# Editing a minibinder against a DUF951 domain-containing protein

Our target was a DUF951 domain-containing protein from Chloroflexota.

Target sequence: MLPDLDLNDVIRMRKPHPCGGYEWRVVRLGADIGLVCLTCGRRIMLDRRSLRNRMKTIVSKAEANDAQE

Starting minibinder: MSEEERVNKFYPELFKELQKEFGPSNEKPLDILDALWLIDLLDKDEDKSIEKLEKLFKKNKLESEEDKKVKEIIIKYIRRFQNA

Modelled complex:
Amino acid sequence: MLPDLDLNDVIRMRKPHPCGGYEWRVVRLGADIGLVCLTCGRRIMLDRRSLRNRMKTIVSKAEANDAQE
Amino acid sequence: MSEEERVNKFYPELFKELQKEFGPSNEKPLDILDALWLIDLLDKDEDKSIEKLEKLFKKNKLESEEDKKVKEIIIKYIRRFQNA
Repeated sequence: MLPDLDLNDVIRMRKPHPCGGYEWRVVRLGADIGLVCLTCGRRIMLDRRSLRNRMKTIVSKAEANDAQE
Repeated sequence: MSEEERVNKFYPELFKELQKEFGPSNEKPLDILDALWLIDLLDKDEDKSIEKLEKLFKKNKLESEEDKKVKEIIIKYIRRFQNA
């Protein structure tokens, strides 16, 4: 099941990226989801079905209070 | 060696080798690796792994001399980890 994703959420994948990292930041929402690897900075795009199959959990939700910035 | 252990060793070693051979500013070899990772390149059957590699290279018209060098390195690693 794919929970609701928001920009800047951090997710953990079931399998590591080739760099070894597991955690990704959501940087684009749409029909496809844009993700940046937090270990190496490489970007990928996945459709929501593919992401559902690969995602283990949401590690952190973007904070609503980032409006102070 | 389990399939999980082979995958978890194959991709990081290949990632490092491609960075070493082509330099960190050359993104294309790593773009190729990302695409292969997303289609689950490594298979229990070496011939199927190589078939997936060849299909991706053909579909995306990866025909330059650099692309050929990238492919040769990937084949080397497929064979290394299929025989481990």

Every structure and outcome I describe was computed, and none was measured by experiment.

## Step 1: Leu30→Met/Leu38→Val

Both edits fell in the binder's second helix. Leu30 rested against the target's Arg42, while Leu38 lay on the target's Leu46 and Arg54, with a backbone hydrogen bond to the latter.

If I had to sum up the prediction in a word, it'd be worse, so the starting design remained the incumbent, our best so far. No reliable pose emerged. Valine is shorter than leucine and less suited to a helix, but I couldn't separate its effect from methionine's.

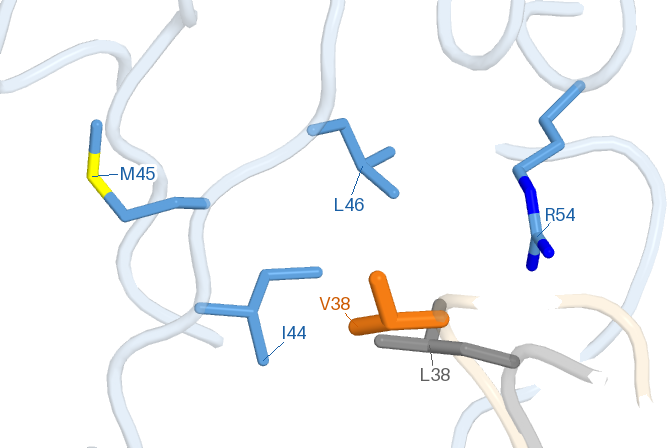
Leu38→Val near the target's Ile44, Leu46 and Arg54, with the old side chain gray, the new one orange and target residues blue. Only one of the repeated predictions is pictured each time, with dashes for its possible hydrogen bonds; a bond that most other predictions lack is treated as absent in the text.

## Step 2: Pro12→Leu/Leu30→Asp/Trp37→Ile

Pro12, in the binder's first helix, grazed the target's Pro18, and Leu30 met its Arg42. Trp37, in the second helix, lay against the target's Pro16, His17, Pro18 and Trp24 and hydrogen-bonded to the Pro16 backbone.

For this variant, predicted association was strongly disfavored relative to the incumbent. Its placement was uncertain. Isoleucine has neither tryptophan's broad ring nor its side-chain hydrogen-bond donor, which may explain part of the loss.

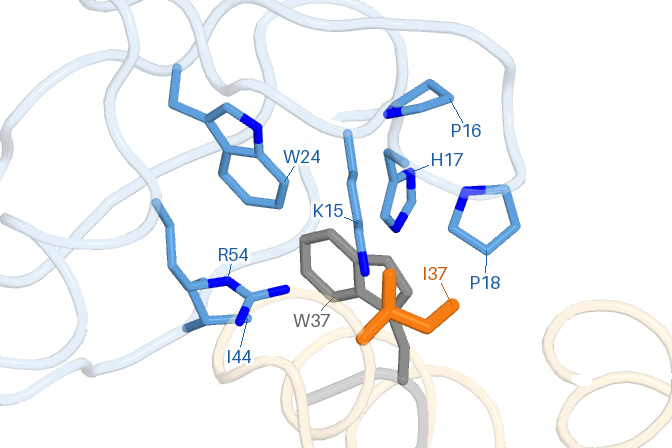
Trp37→Ile beside the target's Pro16, His17, Pro18 and Trp24.

## Step 3: Leu30→Gln/Asp34→Glu/Asp40→Glu

Along with replacing Leu30, this step lengthened two binder acids. Asp34, in the second helix, hydrogen-bonded to the target's His17 and formed a salt bridge with its Arg42. Asp40, in the following loop, paired with the target's Lys15.

Modelled engagement of the target waned, and there was no dependable pose to inspect. Both charges were preserved, so I suspect that the reach of the acids mattered, or the loss of leucine's packing.

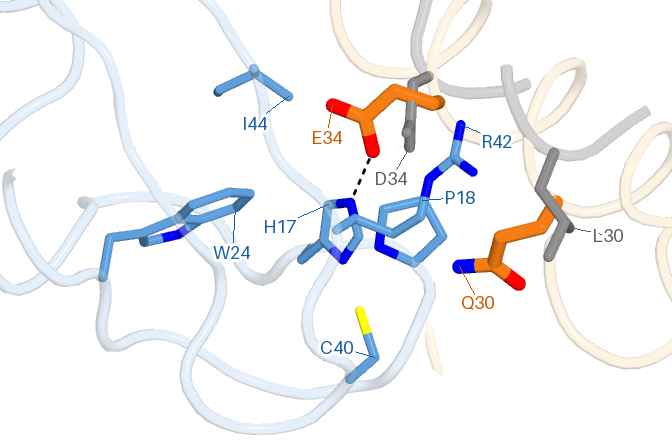
Asp34→Glu/Leu30→Gln near the target's His17, Arg42 and Ile44.

## Step 4: Leu30→Tyr/Asp31→Trp/Trp37→Phe

Here the binder's Leu30 and Asp31 both met the target's Arg42, one by packing and the other by a salt bridge. Trp37 covered the target's loop from Pro16 to Pro18.

The computed binding call was a large loss. The contacts were unresolved, but phenylalanine cannot donate tryptophan's hydrogen bond, and bulky rings replacing a leucine and an acid may have suited the arginine poorly.

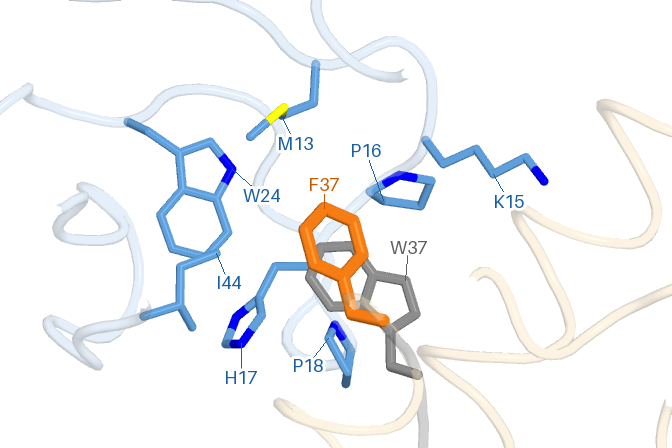
Trp37→Phe with the target's Pro16, His17, Pro18 and Trp24.

## Step 5: Tyr11→Arg/Leu30→Ala

Tyr11, in the binder's first helix, leaned on the target's Pro18, as Leu30 did on its Arg42.

Introducing these edits sharply decreased predicted affinity and left the binding geometry unsettled. Aromatic rings often pack well against proline, so a flexible, charged arginine was plausibly a poor substitute. Alanine also offered less packing surface than leucine.

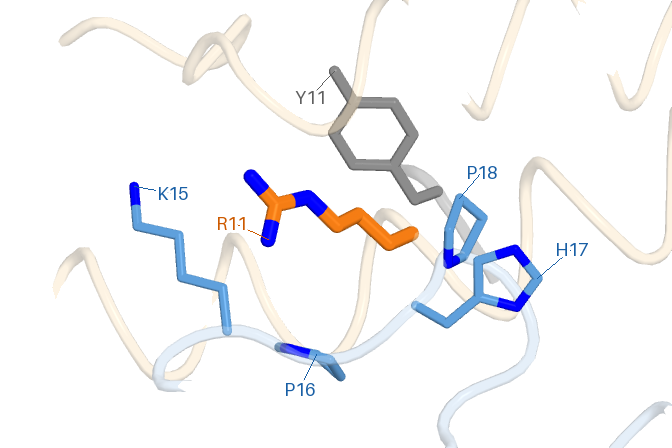
Tyr11→Arg beside the target's loop from Lys15 to Pro18.

## Step 6: Pro12→Trp/Glu27→Asp/Trp37→Ala

The binder's Pro12 only brushed the target's Pro18, as Glu27, in the second helix, did its Arg42. Trp37 spread across the target's proline-bearing loop and Trp24.

These edits were expected to lower affinity greatly. No trustworthy complex came out. My reading is that cutting Trp37 down to a methyl group removed central packing, and a tryptophan elsewhere did not compensate.

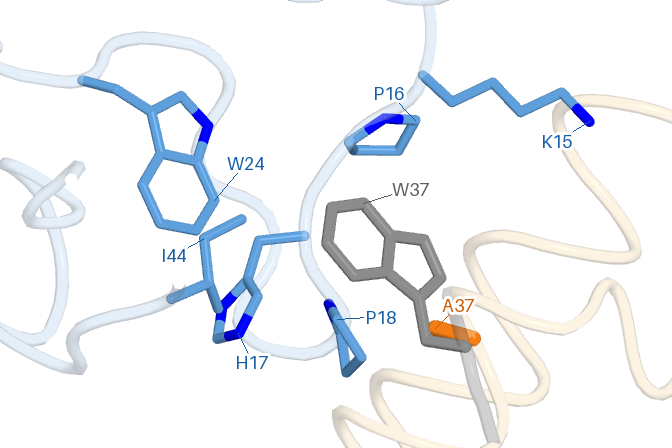
Trp37→Ala, with the variant laid onto the earlier design's pose, near the target's Pro16, Pro18 and Trp24.

## Step 7: Tyr11→Trp/Phe81→Leu

The binder's Tyr11 sat on the target's Pro18, whereas Phe81, in the fourth helix, had no lasting contact with the target.

In a word, the prediction was better, and this variant became the incumbent. Trp11 still lay against Pro18, and Leu81 made no consistent contact. The larger ring probably covered the proline more fully, though I can't exclude an indirect contribution from Leu81.

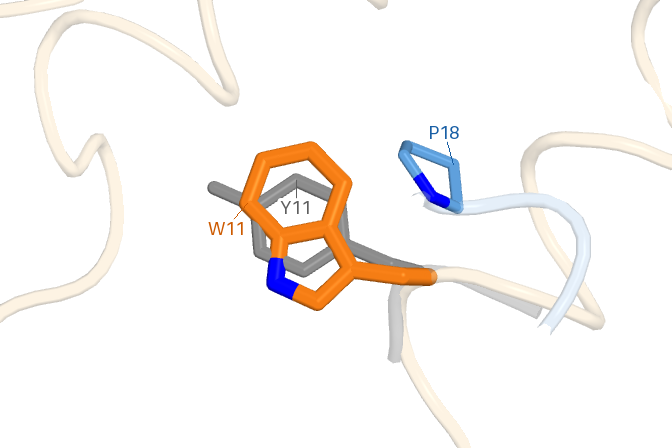
Tyr11→Trp against the target's Pro18.

## Step 8: Trp11→Val/Trp37→Ser

This step replaced both binder tryptophans. Each touched the target's Pro18, and Trp37 also reached its Pro16, His17 and Trp24.

For the binder carrying these edits, modelled association was heavily disfavored relative to the incumbent. It could not be placed with confidence. Two small side chains presumably could not cover the loop as the rings had.

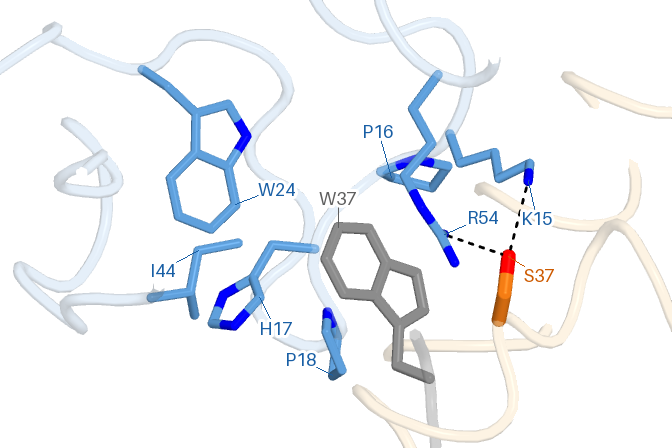
Trp37→Ser facing the target's Pro16, His17, Pro18 and Trp24.

## Step 9: Leu38→Gly/Asp40→Met

In the incumbent, the binder's Leu38 now rested on the target's Ile44 and Leu46, keeping its backbone hydrogen bond to Arg54. The binder's Asp40 formed a salt bridge with that same arginine.

Predicted engagement waned steeply, without a reliable pose. Glycine removes the hydrophobic side chain and can loosen a helix, while methionine cannot form a salt bridge. Either could have contributed.

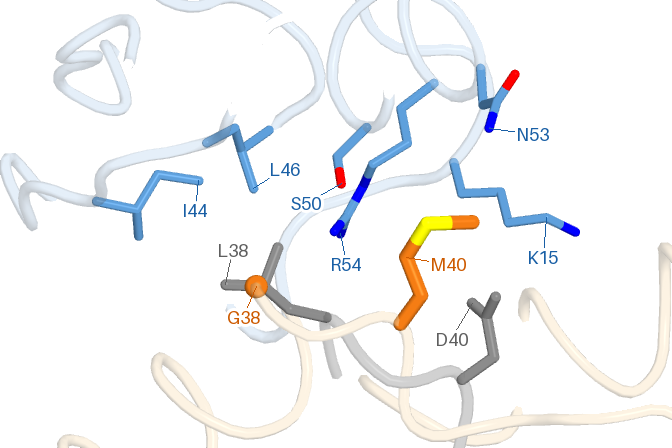
Leu38→Gly/Asp40→Met near the target's Lys15, Ile44, Leu46 and Arg54.

## Step 10: Glu27→Ser/Leu38→Ala/Glu46→Ile

The binder's Glu27 skimmed the target's Arg42, and Leu38 covered its Ile44 and Leu46. Glu46, in the third helix, had no regular target partner.

The computed call was a large loss, and this time I had contacts to look at. Ser27 still skimmed Arg42, and Ile46 found no steady partner. Ala38 kept the backbone hydrogen bond to the target's Arg54, and the binder's Trp37 gained one, but leucine's hydrophobic packing disappeared. That missing packing seems the likeliest cause.

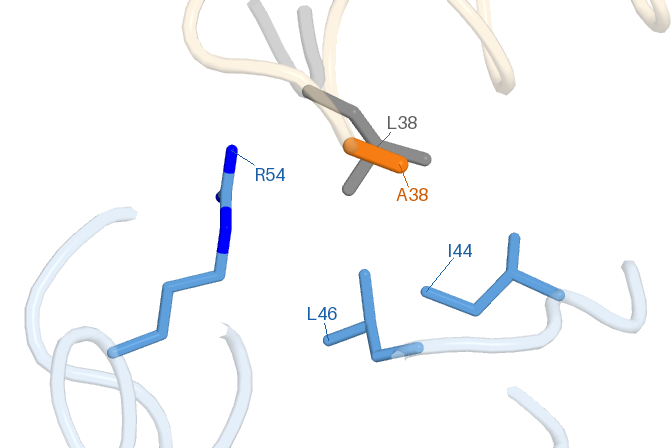
Leu38→Ala opposite the target's Ile44, Leu46 and Arg54.

## Step 11: Pro12→Ile/Glu27→Ser

Both binder residues made only glancing contact, Pro12 with the target's Pro18 and Glu27 with its Arg42.

Introducing the pair increased predicted affinity, and both edits entered the incumbent. Ile12 made a backbone-to-backbone hydrogen bond with the target's Pro18 and touched its Gly20, while the binder's Asn8 settled against the target's Pro16. Ser27 remained marginal. Proline lacks a backbone NH, so replacing it may have freed a donor or relaxed the first helix. Serine's presence here also made it a less likely culprit in step 10.

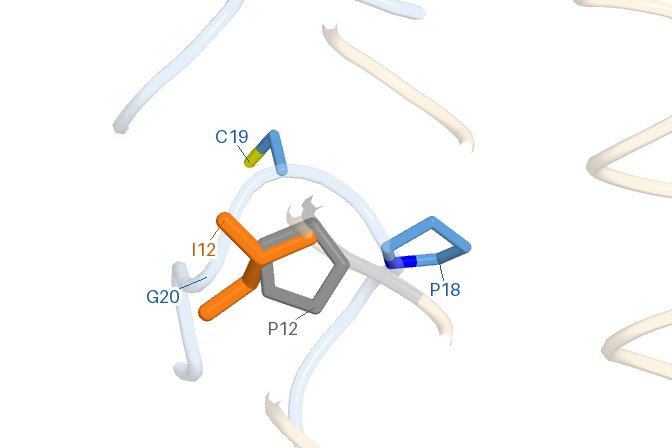
Pro12→Ile beside the target's Pro18, Cys19 and Gly20.

## Step 12: Ser27→Gln/Leu33→Arg

In the binder's second helix, Ser27 hardly reached the target's Arg42, while Leu33 pressed against its Pro18.

These edits were expected to lower affinity substantially. With no clear pose, I can only infer that a long, charged arginine fitted badly among the nonpolar side chains surrounding that proline.

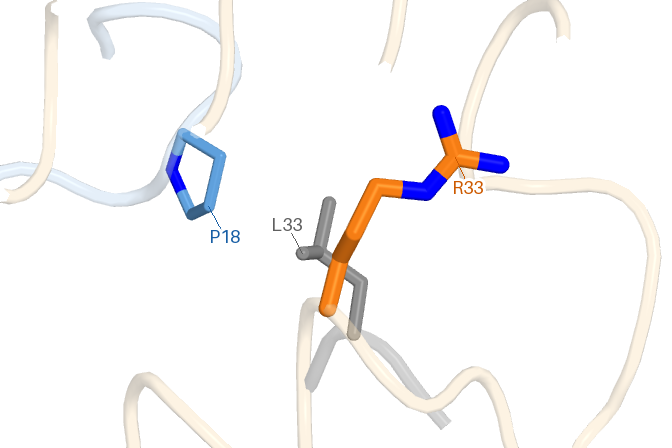
Leu33→Arg next to the target's Pro18.

## Step 13: Phe15→Tyr/Asp34→Pro

Phe15, in the binder's first helix, nestled against the target's Pro18, Cys19, Cys40 and Arg42. The binder's Asp34 linked the target's His17 and Arg42.

If I had to sum up this prediction, it'd be much worse. The new contacts could not be established. Proline removed the acid and probably distorted the helix, and tyrosine's hydroxyl may have lacked room, but neither edit was tested alone.

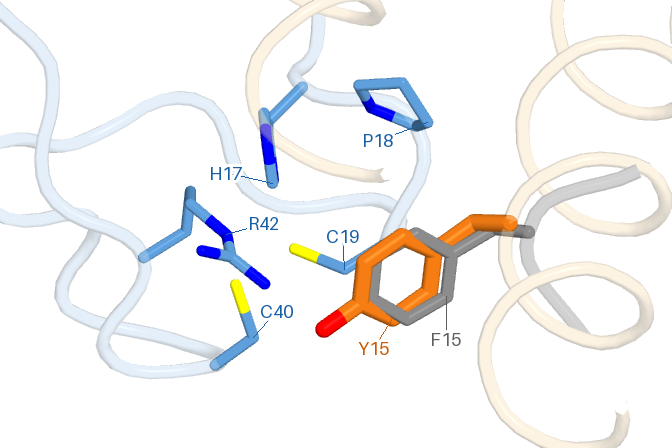
Phe15→Tyr among the target's Pro18, Cys19, Cys40 and Arg42.

## Step 14: Ile12→Ala/Asp47→Glu/Ala84→Gln

The binder's Ile12 touched the target's Gly20 and shared a backbone hydrogen bond with its Pro18. Neither Asp47, in the binder's third helix, nor its terminal Ala84 contacted the target consistently.

For this variant, predicted association was favored over the incumbent, which it replaced. Yet Ala12 merely brushed Pro18, and Glu47 and Gln84 gained no stable contacts, so the contacts don't explain the gain. Alanine's preference for helices is one possibility.

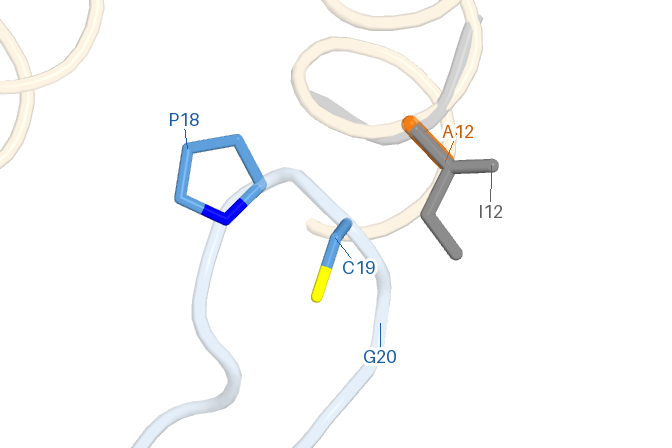
Ile12→Ala beside the target's Pro18, Cys19 and Gly20.

## Step 15: Leu30→Lys/Leu38→Pro

The binder's Leu30 lay against the target's Arg42. Leu38 met the target's Ile44 and Leu46 with its side chain, and Arg54 with its backbone.

Modelled engagement fell away markedly, and no convincing arrangement was found. Lysine would bring positive charge next to an arginine, and proline could disturb the end of the helix, so both were plausible causes.

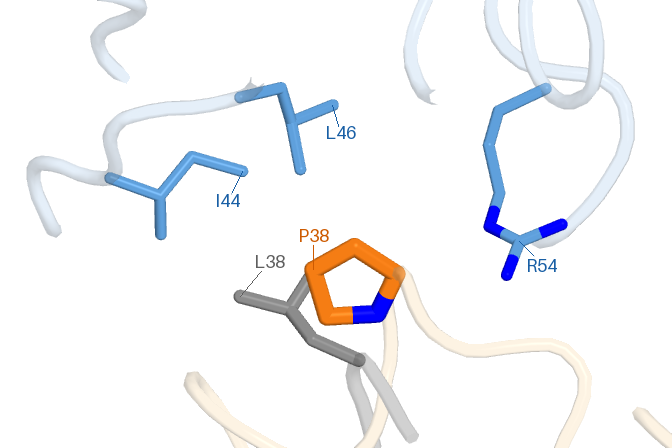
Leu38→Pro near the target's Ile44, Leu46 and Arg54.

## Step 16: Asn8→Tyr/Asp34→Leu

Asn8, in the binder's first helix, touched the target's Pro16. Asp34 made its polar links to the target's His17 and Arg42 and now also rested on its Ile44.

The predicted binding call was a heavy loss, with the pose left uncertain. Leucine's side chain can make neither polar link, which I suspect mattered, although the bulkier tyrosine may have contributed.

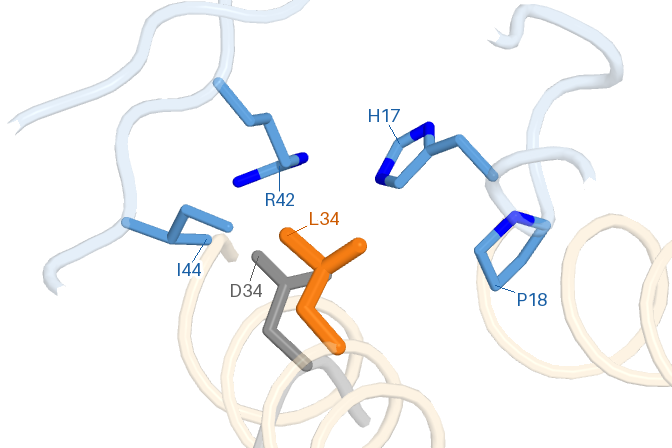
Asp34→Leu with the target's His17, Pro18, Arg42 and Ile44.

## Step 17: Leu30→Val/Asp31→Glu

These binder neighbors shared the target's Arg42, Leu30 through packing and Asp31 through a salt bridge.

The pair was expected to lower affinity considerably, and the incumbent stayed. Val30 still touched Arg42, but Glu31 held no steady contact, and the binder's Phe15 lost its packing against the target's Cys40 and Arg42. Apparently this site depended on side-chain length and shape as well as charge.

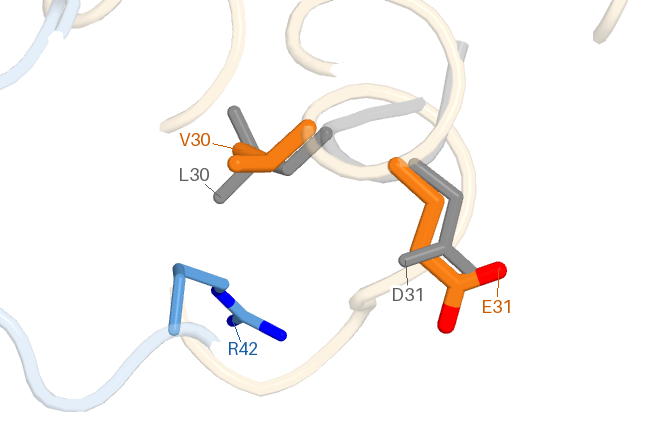
Leu30→Val/Asp31→Glu around the target's Arg42.

## What this target wants from a binder

The best design came from step 14 and was predicted to bind far better than the start. It carried Tyr11→Trp/Pro12→Ala/Glu27→Ser/Asp47→Glu/Phe81→Leu/Ala84→Gln, and its interface was modelled with confidence.

Final sequence: MSEEERVNKFWAELFKELQKEFGPSNSKPLDILDALWLIDLLDKDEEKSIEKLEKLFKKNKLESEEDKKVKEIIIKYIRRLQNQ

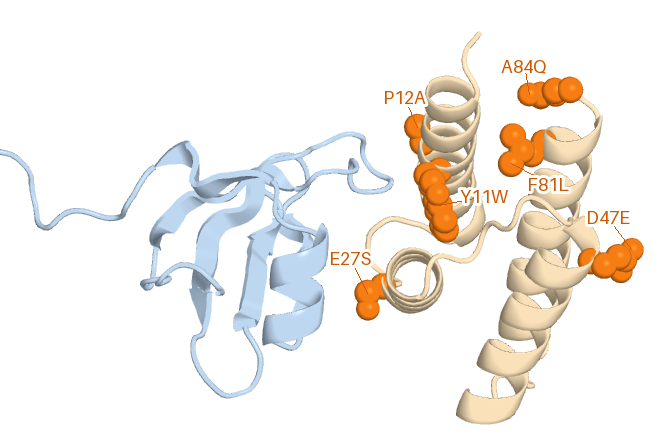
The final complex, with the target pale blue, the binder pale orange and side chains that differ from the start as orange spheres.

So what should you take away? First, the predictions favored nonpolar side chains around the target's Pro18, supplied by the binder's Trp11, Phe15, Leu33 and Trp37. Trp37 also hydrogen-bonded to the backbone of the target's Pro16, a residue the binder's Asn8 touched as well. At binder position 12, the favored designs replaced proline with isoleucine and then alanine.

Second, they favored short acids facing the target's arginines. The binder's Asp31 and Asp34 paired with Arg42, with Leu30 packed alongside, and Asp34 also reached the target's His17. The binder's Asp40 paired with Arg54. Third, they favored leucine at binder position 38, long enough to cover the target's Ile44 and Leu46.

The predictions argued against shrinking the binder's Trp37 or Leu38, lengthening or removing its interface aspartates, putting positive charge beside the target's Pro18 or Arg42, and adding proline at binder positions 34 or 38. Every step combined edits, so treat each of these single-position preferences as an inference.